# Editing a minibinder against a nucleoside triphosphate pyrophosphatase

The surface covered by this binder, on a nucleoside triphosphate pyrophosphatase from Legionella pneumophila, comprised a helical face, neighbouring loops and a short stretch of strand. Leucine and isoleucine side chains lay along the helices, bordered by lysines and acidic residues. The 70-residue minibinder laid two helices across them.

Target sequence: MSKFLQQKPIILASSSTIRHKLMKSLGLDFLVVPSNCNEEEIKTRHNSDELVKLGITLAKIKALDVSQHYPEHYIIAADQLCIADKRVFNKPLNHQTAVSHLRELSGKQHQQIACLCIVKESKILWQYHETATLTLHHLSEKTIEAYLQAEKPYQSCGAYQYEGLGKWLFKEVQGSEDTILGLPLMPLVNALVNLKVVGI

Starting binder: SREERTIERRLRHLRENLAEAQAELAAVRASGDQSENARGMIAMLEWLIRALQQIIRNNERRLAAVRRAQ

Modelled complex:
Amino acid sequence: MSKFLQQKPIILASSSTIRHKLMKSLGLDFLVVPSNCNEEEIKTRHNSDELVKLGITLAKIKALDVSQHYPEHYIIAADQLCIADKRVFNKPLNHQTAVSHLRELSGKQHQQIACLCIVKESKILWQYHETATLTLHHLSEKTIEAYLQAEKPYQSCGAYQYEGLGKWLFKEVQGSEDTILGLPLMPLVNALVNLKVVGI
Amino acid sequence: SREERTIERRLRHLRENLAEAQAELAAVRASGDQSENARGMIAMLEWLIRALQQIIRNNERRLAAVRRAQ
């Protein structure tokens, strides 16, 4: 249990290193228990109106999967969607795919949608989504190659890590950095206070 | 027992979630919408329903085991 204002036990149902860092930055004490959900099956092509619902559904199932084993914990789960032209850009996983993704996003606007939920005893207590809109510079092939060799962001949707060198790629950003990173902190903080997980 | 009541509460919540997903699937199918959006929604809801059903089965097995031990 945290010594700072925390009243209830928390689990982060995510293996994301950056989400872990964001949670630590709030002074929260929590366990990390990734879900066992197979997300591959539902990664089907969707049009834009259904993509928020997909992200929320993934966050919910991840939280419910973990919650079944931890009745006393408030489970925080999240999912992140990178969207351009009504399509989802998944993790590139390799250099060639990352090049292709950055070529397609180059000079264009895209969205990062963070989807969150909190579950306890398999009850969905809160769900939320927030969108950041990002516009890339027109990127030369030389710039794309230099960036990918330096950062190797193959586990990041959109083929960039905004928390690192990725800021250099963007002409304009609307939205919070926390949303781009996958865990909008202010909505989460307010939800935890409202649920009495943290006492003010 | 406290463990039995806890599992029962979880099952109630899970069954509510399942019923909601099933109702939504039925509504999409009844709409007659054949668009790619509608097909994607059906696939997602079918996956969600299967996932919820598995979690419910896990909790039903746990409840039965708890009841046998008492």

All structures and binding effects described here came from computation, not measurement. Each round edited the best design so far, called the reference, and was compared with it.

## Round 1: p.Trp47Phe

Trp47, on the binder's second helix, rested against target Glu41, Ile42, Leu58 and Ile61. The p.Trp47Phe change was predicted to be neutral for binding, and the starting design remained the reference.

Phe47 lost target Glu41 but still reached the aliphatic side chains, suggesting that a smaller ring could cover this hydrophobic patch adequately.

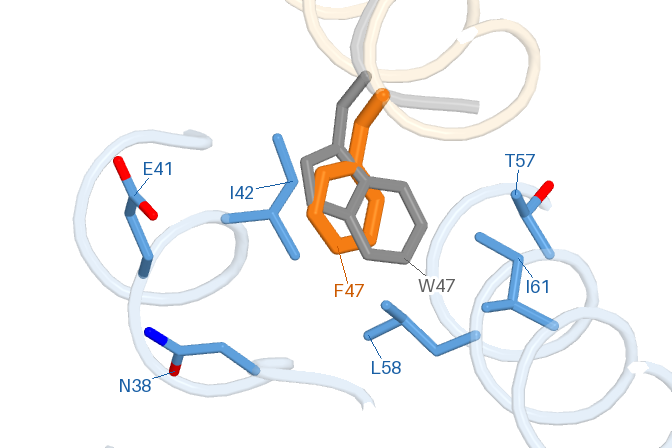
Binder edit p.Trp47Phe, with the old side chain gray, the new one orange, and target residues including Ile42, Leu58 and Ile61 blue. Here and below, any dashes link polar atoms that lie close in one sampled model; the text goes by what most predictions agree on, which may be fewer bonds.

## Round 2: p.Asn17Asp + p.Met41Asn

Asn17, on the binder's first helix, only grazed target Leu64, Ser122 and Ile124, while Met41, on the second, lay against target Glu50 and Lys53. As modelled, the pair left the binder holding the target less tightly, and it was dropped.

Asp17 remained peripheral, and Asn41 merely brushed target His46 and Lys53. Binder His13 and Arg62 also lost hydrogen bonds to the target backbone. Those losses may have mattered, but neither edit was tested alone here.

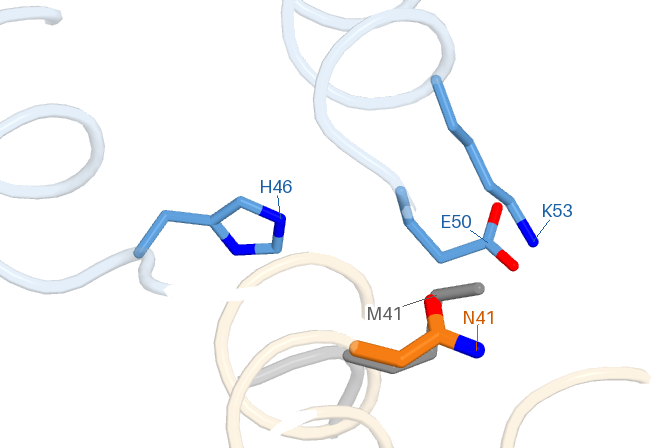
Binder edit p.Met41Asn beside target His46, Glu50 and Lys53.

## Round 3: p.Thr6Arg + p.Arg10Val + p.Met41Tyr

On the binder's first helix, Thr6 scarcely reached target Pro71 and Glu121, while Arg10 hydrogen-bonded to the backbone of target Gln68 and touched Glu121 and Ser122. Binder Met41 contacted target Glu50 and Lys53. The calculations estimated that these edits boosted binding, and all three entered the reference.

Arg6 met target Pro71 and formed a salt bridge with Glu72. Val10 kept contact with target Glu121, and Tyr41 with Lys53. Binder Asn17, Asn37 and Gly40 gained hydrogen bonds to the target. The added polar contacts plausibly helped, although no single edit could be credited.

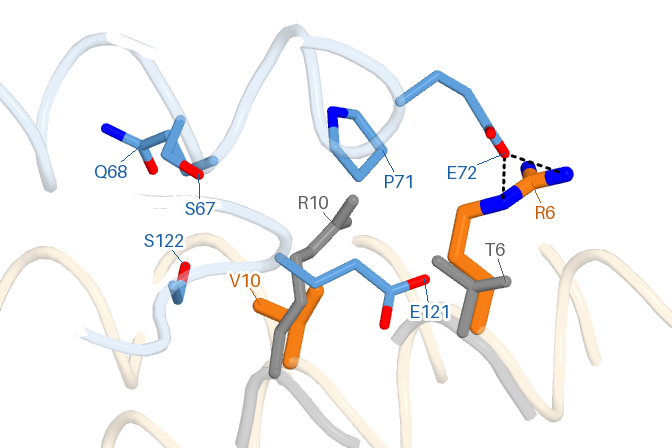
Binder edits p.Thr6Arg + p.Arg10Val near target Gln68, Pro71, Glu72 and Glu121.

## Round 4: p.Tyr41Asn

Binder Tyr41 leaned on target Lys53. The sequence containing p.Tyr41Asn was predicted to bind slightly more tightly and became the reference.

Asn41 itself made little contact, but binder Glu24 regained a salt bridge with target Lys53, and binder Met44 again lay against that lysine. Removing the bulky ring may have freed Lys53 for these partners. Asparagine was evidently acceptable here, which cast suspicion on Asp17 in round 2, though the backgrounds differed.

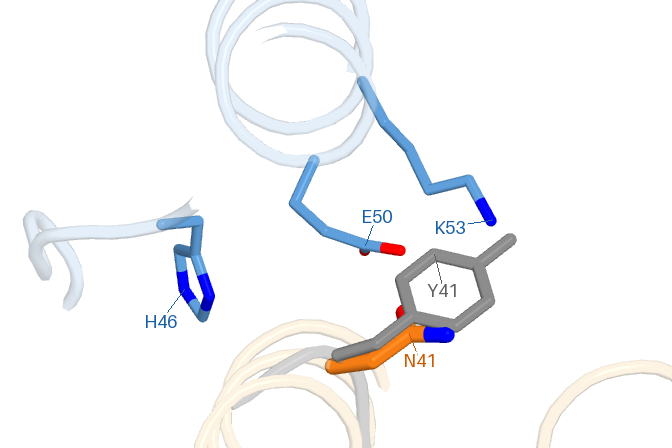
Binder edit p.Tyr41Asn with target His46, Glu50 and Lys53.

## Round 5: p.Asn37Leu + p.Trp47Asn + p.Leu52Phe

On the binder's second helix, Asn37 skimmed target Asn47, Trp47 covered target Glu41, Ile42, Thr57, Leu58 and Ile61, and Leu52 also touched Ile61. Against the reference, predicted binding was far weaker, and the edits were discarded.

The binder could not be placed reliably, so no new contacts could be read. Putting a small polar amide over the hydrophobic patch was a plausible cause, but crowding by Phe52 or an effect of Leu37 could not be excluded.

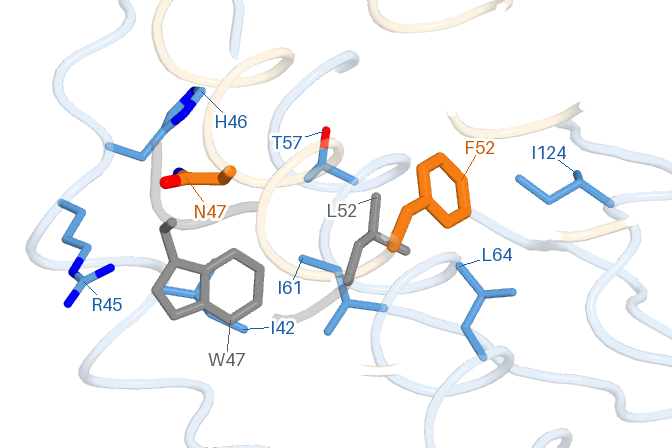
Binder edits p.Trp47Asn + p.Leu52Phe with target Ile42, Thr57, Ile61 and Leu64.

## Round 6: p.His13Arg + p.Trp47Phe

Both binder helices were changed. His13 had hydrogen-bonded to the backbone of target Glu121 and rested on Ser122 and Lys123, while Trp47 had covered the hydrophobic patch. The computed outcome was a decline in binding, so the reference stood.

Arg13 kept the histidine's contacts and added a salt bridge to target Glu121, but binder Arg9 and Val10 no longer nestled against that glutamate. Phe47 still covered the patch. Since phenylalanine had been neutral in round 1, the long arginine was the likelier culprit, perhaps by displacing its neighbours.

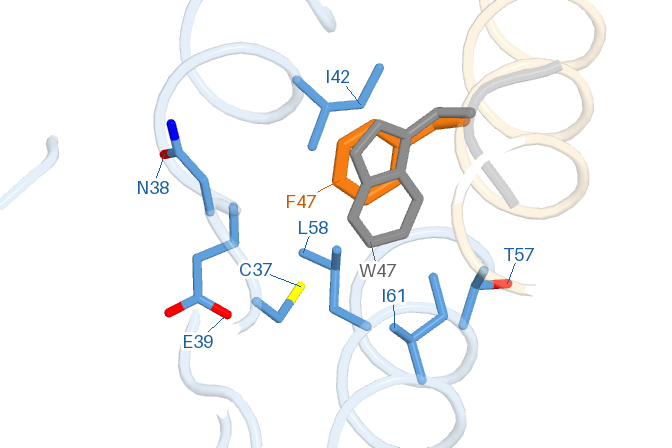
Binder edit p.Trp47Phe among target Cys37, Ile42, Leu58 and Ile61.

## Round 7: p.His13Asn

Binder His13 sat against target Glu121, Ser122 and Lys123, where a loop entered a strand. The p.His13Asn change was about neutral for predicted binding and was not kept.

Asn13 preserved both the backbone hydrogen bond and the neighbouring contacts, so a compact amide apparently could do the job of the imidazole ring.

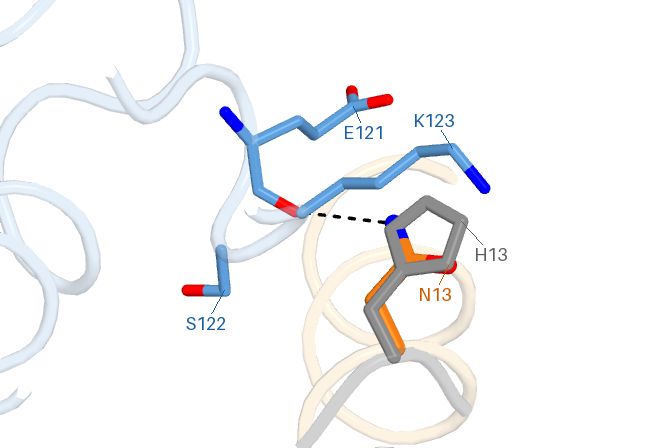
Binder edit p.His13Asn beside target Glu121, Ser122 and Lys123.

## Round 8: p.Arg6Thr + p.Leu48Glu

Binder Arg6 touched target Pro71 and paired with Glu72, while Leu48, midway along the binder's second helix, lay on target Thr57 and Ile61. By prediction, these edits left the binder gripping more tightly, and both were carried forward.

The restored Thr6 kept target Pro71 but gave up the salt bridge. Glu48 retained the leucine's contacts and added a salt bridge with target Lys60. Glutamate probably suited this border because its methylene groups could lie on the hydrophobic surface while its carboxylate reached the lysine, although this round did not separate the edits.

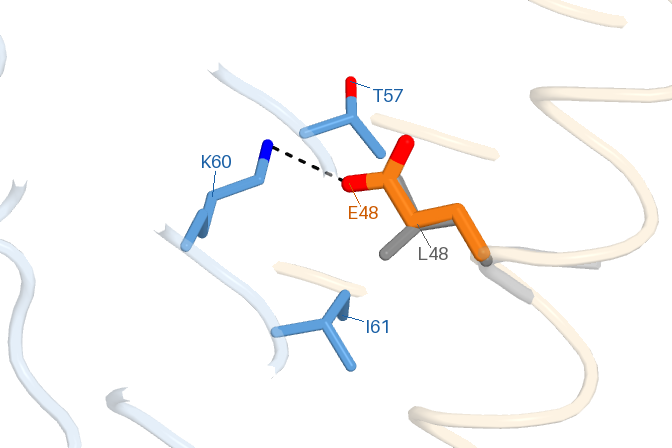
Binder edit p.Leu48Glu with target Thr57, Lys60 and Ile61.

## Round 9: p.Asn37Gln + p.Gly40Thr

Binder Asn37 hydrogen-bonded to the backbone and side chain of target Asp49, and binder Gly40 hardly reached His46, Asn47 and Ser48 in the same target loop. Modelling indicated that the pair left binding essentially unchanged, and it was not adopted.

Gln37 hydrogen-bonded to target Asn47 instead, and both new side chains touched target Glu50. One set of loop contacts seemed to replace another of similar value.

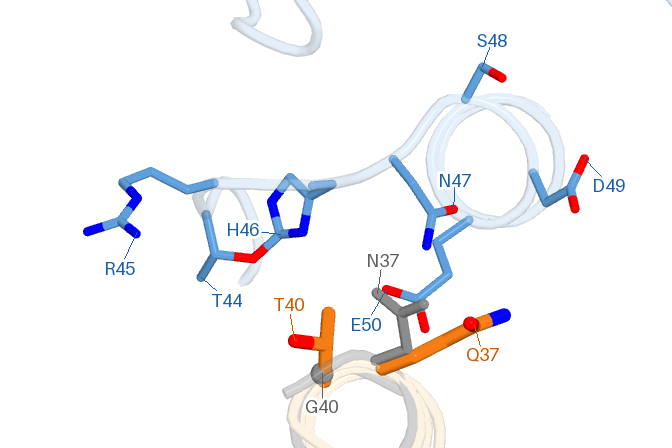
Binder edits p.Asn37Gln + p.Gly40Thr near target His46, Asn47, Asp49 and Glu50.

## Round 10: p.Trp47Phe

Binder Trp47, now next to Glu48, still contacted target Glu41, Ile42, Thr57, Leu58 and Ile61. The sequence containing p.Trp47Phe was expected to bind about as tightly, so tryptophan stayed.

Phe47 touched target Cys37, Ile42 and Ile61, and binder Arg50 lost its salt bridge with target Glu41. Aromatic cover of the isoleucines appeared to be enough.

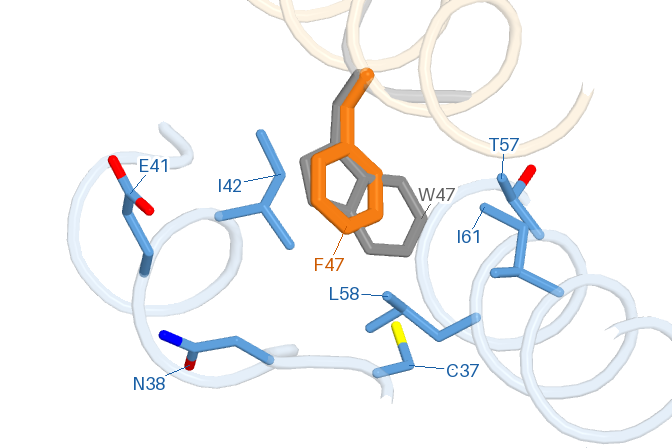
Binder edit p.Trp47Phe with target Cys37, Glu41, Ile42 and Ile61.

## Round 11: p.Asn41Arg + p.Trp47Tyr

In this reference, binder Asn41 hydrogen-bonded to target Ser48 and Glu50, and binder Trp47 occupied the hydrophobic patch. Compared with it, the edited design was roughly equivalent in computed binding and was set aside.

Arg41 formed a salt bridge with target Glu50 but approached the positive Lys53, so attraction and repulsion may have cancelled. Tyr47 lay on target Ile42 and Leu58 and hydrogen-bonded to the backbone of target Asn38.

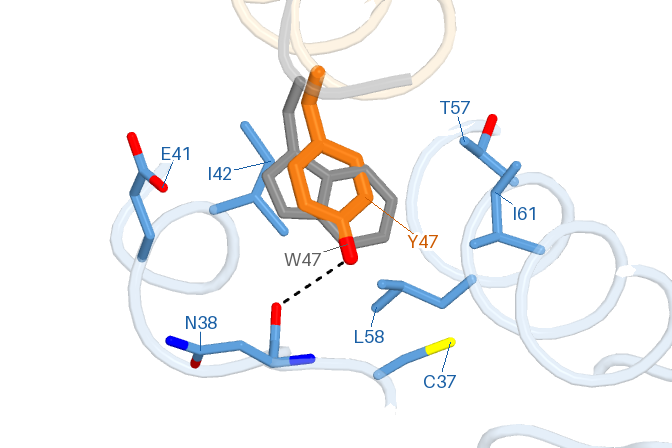
Binder edit p.Trp47Tyr among target Asn38, Ile42, Leu58 and Ile61.

## Round 12: p.Glu48Arg

A charge was reversed at binder Glu48, which had rested on target Thr57 and Ile61 and paired with Lys60. The predicted outcome was a decline in binding, and glutamate was retained.

Arg48 still touched target Thr57 and Ile61, even hydrogen-bonding to the threonine, but placed a positive charge beside Lys60. With those contacts preserved, charge was the likeliest explanation, supporting the interpretation of round 8.

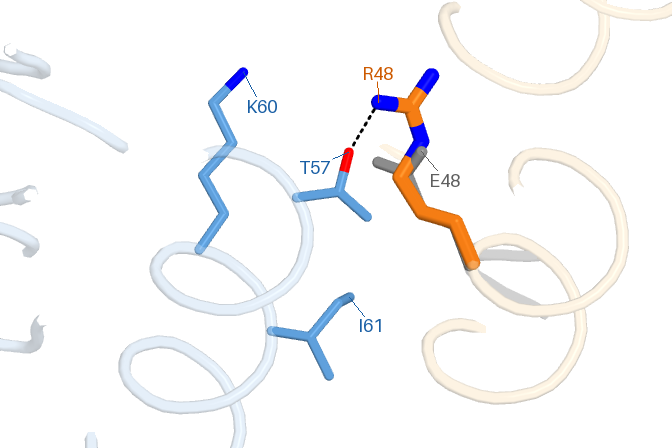
Binder edit p.Glu48Arg beside target Thr57, Lys60 and Ile61.

## Round 13: p.Asn37Tyr + p.Ala43Met

Binder Asn37 hydrogen-bonded to target Asp49, while Ala43, further along the same binder helix, only brushed target Ile42. The combined change was modelled as neutral for binding and was not carried forward.

Tyr37 exchanged those bonds for contact with target Glu50, and Met43 reached target Ile42, Arg45 and His46. Binder Met44 and Trp47 lost some contacts, which perhaps offset the newly covered surface.

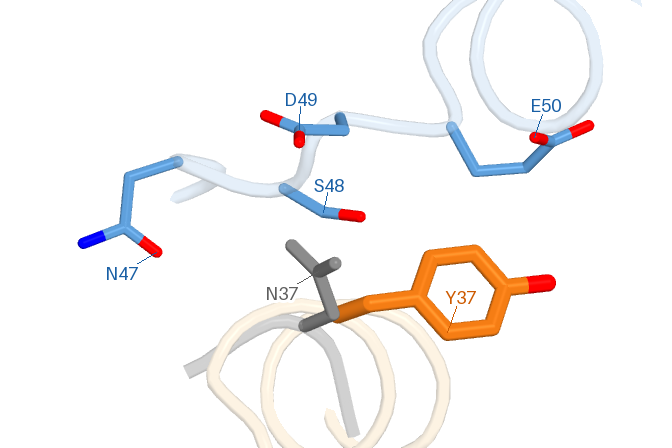
Binder edit p.Asn37Tyr with target Asn47, Ser48, Asp49 and Glu50.

## Round 14: p.His13Tyr

Binder His13 hydrogen-bonded to the backbone of target Glu121 and lay against Ser122 and Lys123. According to the prediction, p.His13Tyr left the binder attached about as tightly, and histidine remained.

Tyr13 lost the hydrogen bond but kept the other contacts, while binder Thr6, Val10 and Leu14 gained new ones. The bond was apparently either dispensable or compensated for.

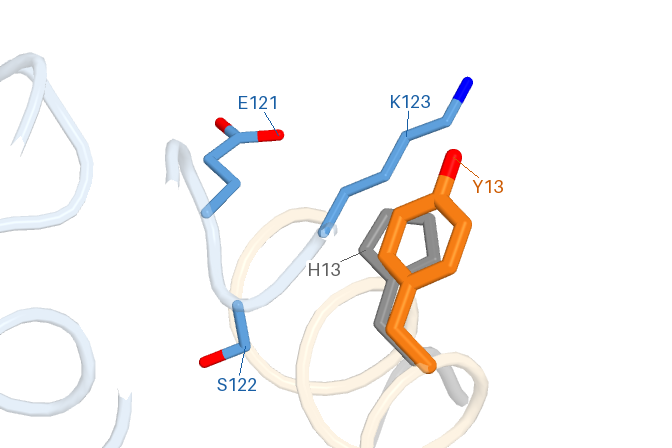
Binder edit p.His13Tyr near target Glu121, Ser122 and Lys123.

## Round 15: p.Trp47Tyr

Binder Trp47 spanned target Glu41, Ile42, Thr57, Leu58 and Ile61. The calculations estimated that p.Trp47Tyr alone did not appreciably change binding, and the reference was kept.

As in round 11, Tyr47 touched target Ile42 and Leu58 and hydrogen-bonded to the backbone of Asn38. That bond may have made up for the smaller ring.

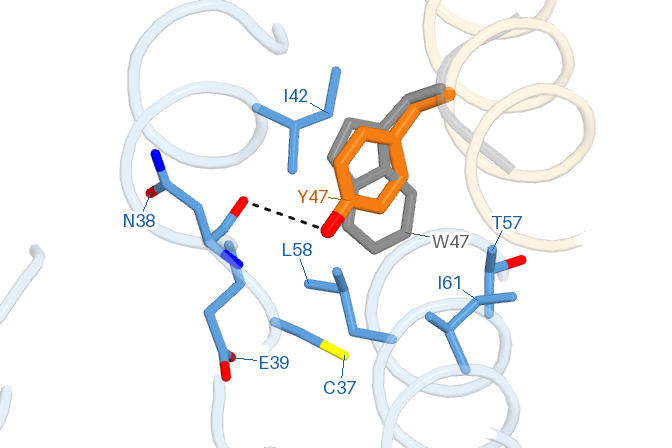
Binder edit p.Trp47Tyr with target Asn38, Ile42, Leu58 and Ile61.

## The final design and what this target wants

The best design emerged from round 8. It differed from the start by p.Arg10Val + p.Met41Asn + p.Leu48Glu and was predicted to bind far better, with a confidently modelled interface.

Final binder: SREERTIERVLRHLRENLAEAQAELAAVRASGDQSENARGNIAMLEWEIRALQQIIRNNERRLAAVRRAQ

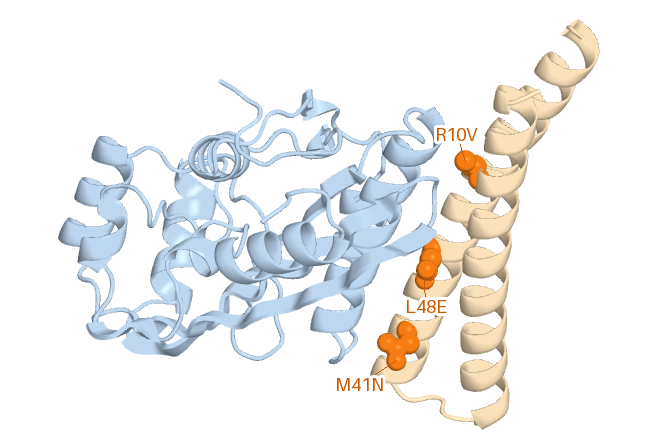
The final complex, with the target pale blue, the binder pale orange, and side chains that differ from the start as orange spheres.

The predictions favored a hydrophobic core in which binder Met44, Trp47, Ala51, Leu52 and Ile55 covered the target's helical face around Ile61. At binder position 47, tryptophan, phenylalanine and tyrosine served about equally. At position 48, they favored glutamate, which could rest on the core's edge and pair with target Lys60.

Around that core, asparagine was slightly preferred to tyrosine at binder position 41, near target Lys53. Binder position 13 accepted histidine, asparagine or tyrosine, and the substitutions at 37, 40 and 43 brought no gain. Binder Val10 arrived in a favorable combination, but its own contribution remained unknown.

The predictions argued most directly against a positive charge facing target Lys60. With less certainty, because each came with other edits, they also disfavored a small polar residue at binder position 47, arginine at 13 and aspartate at 17.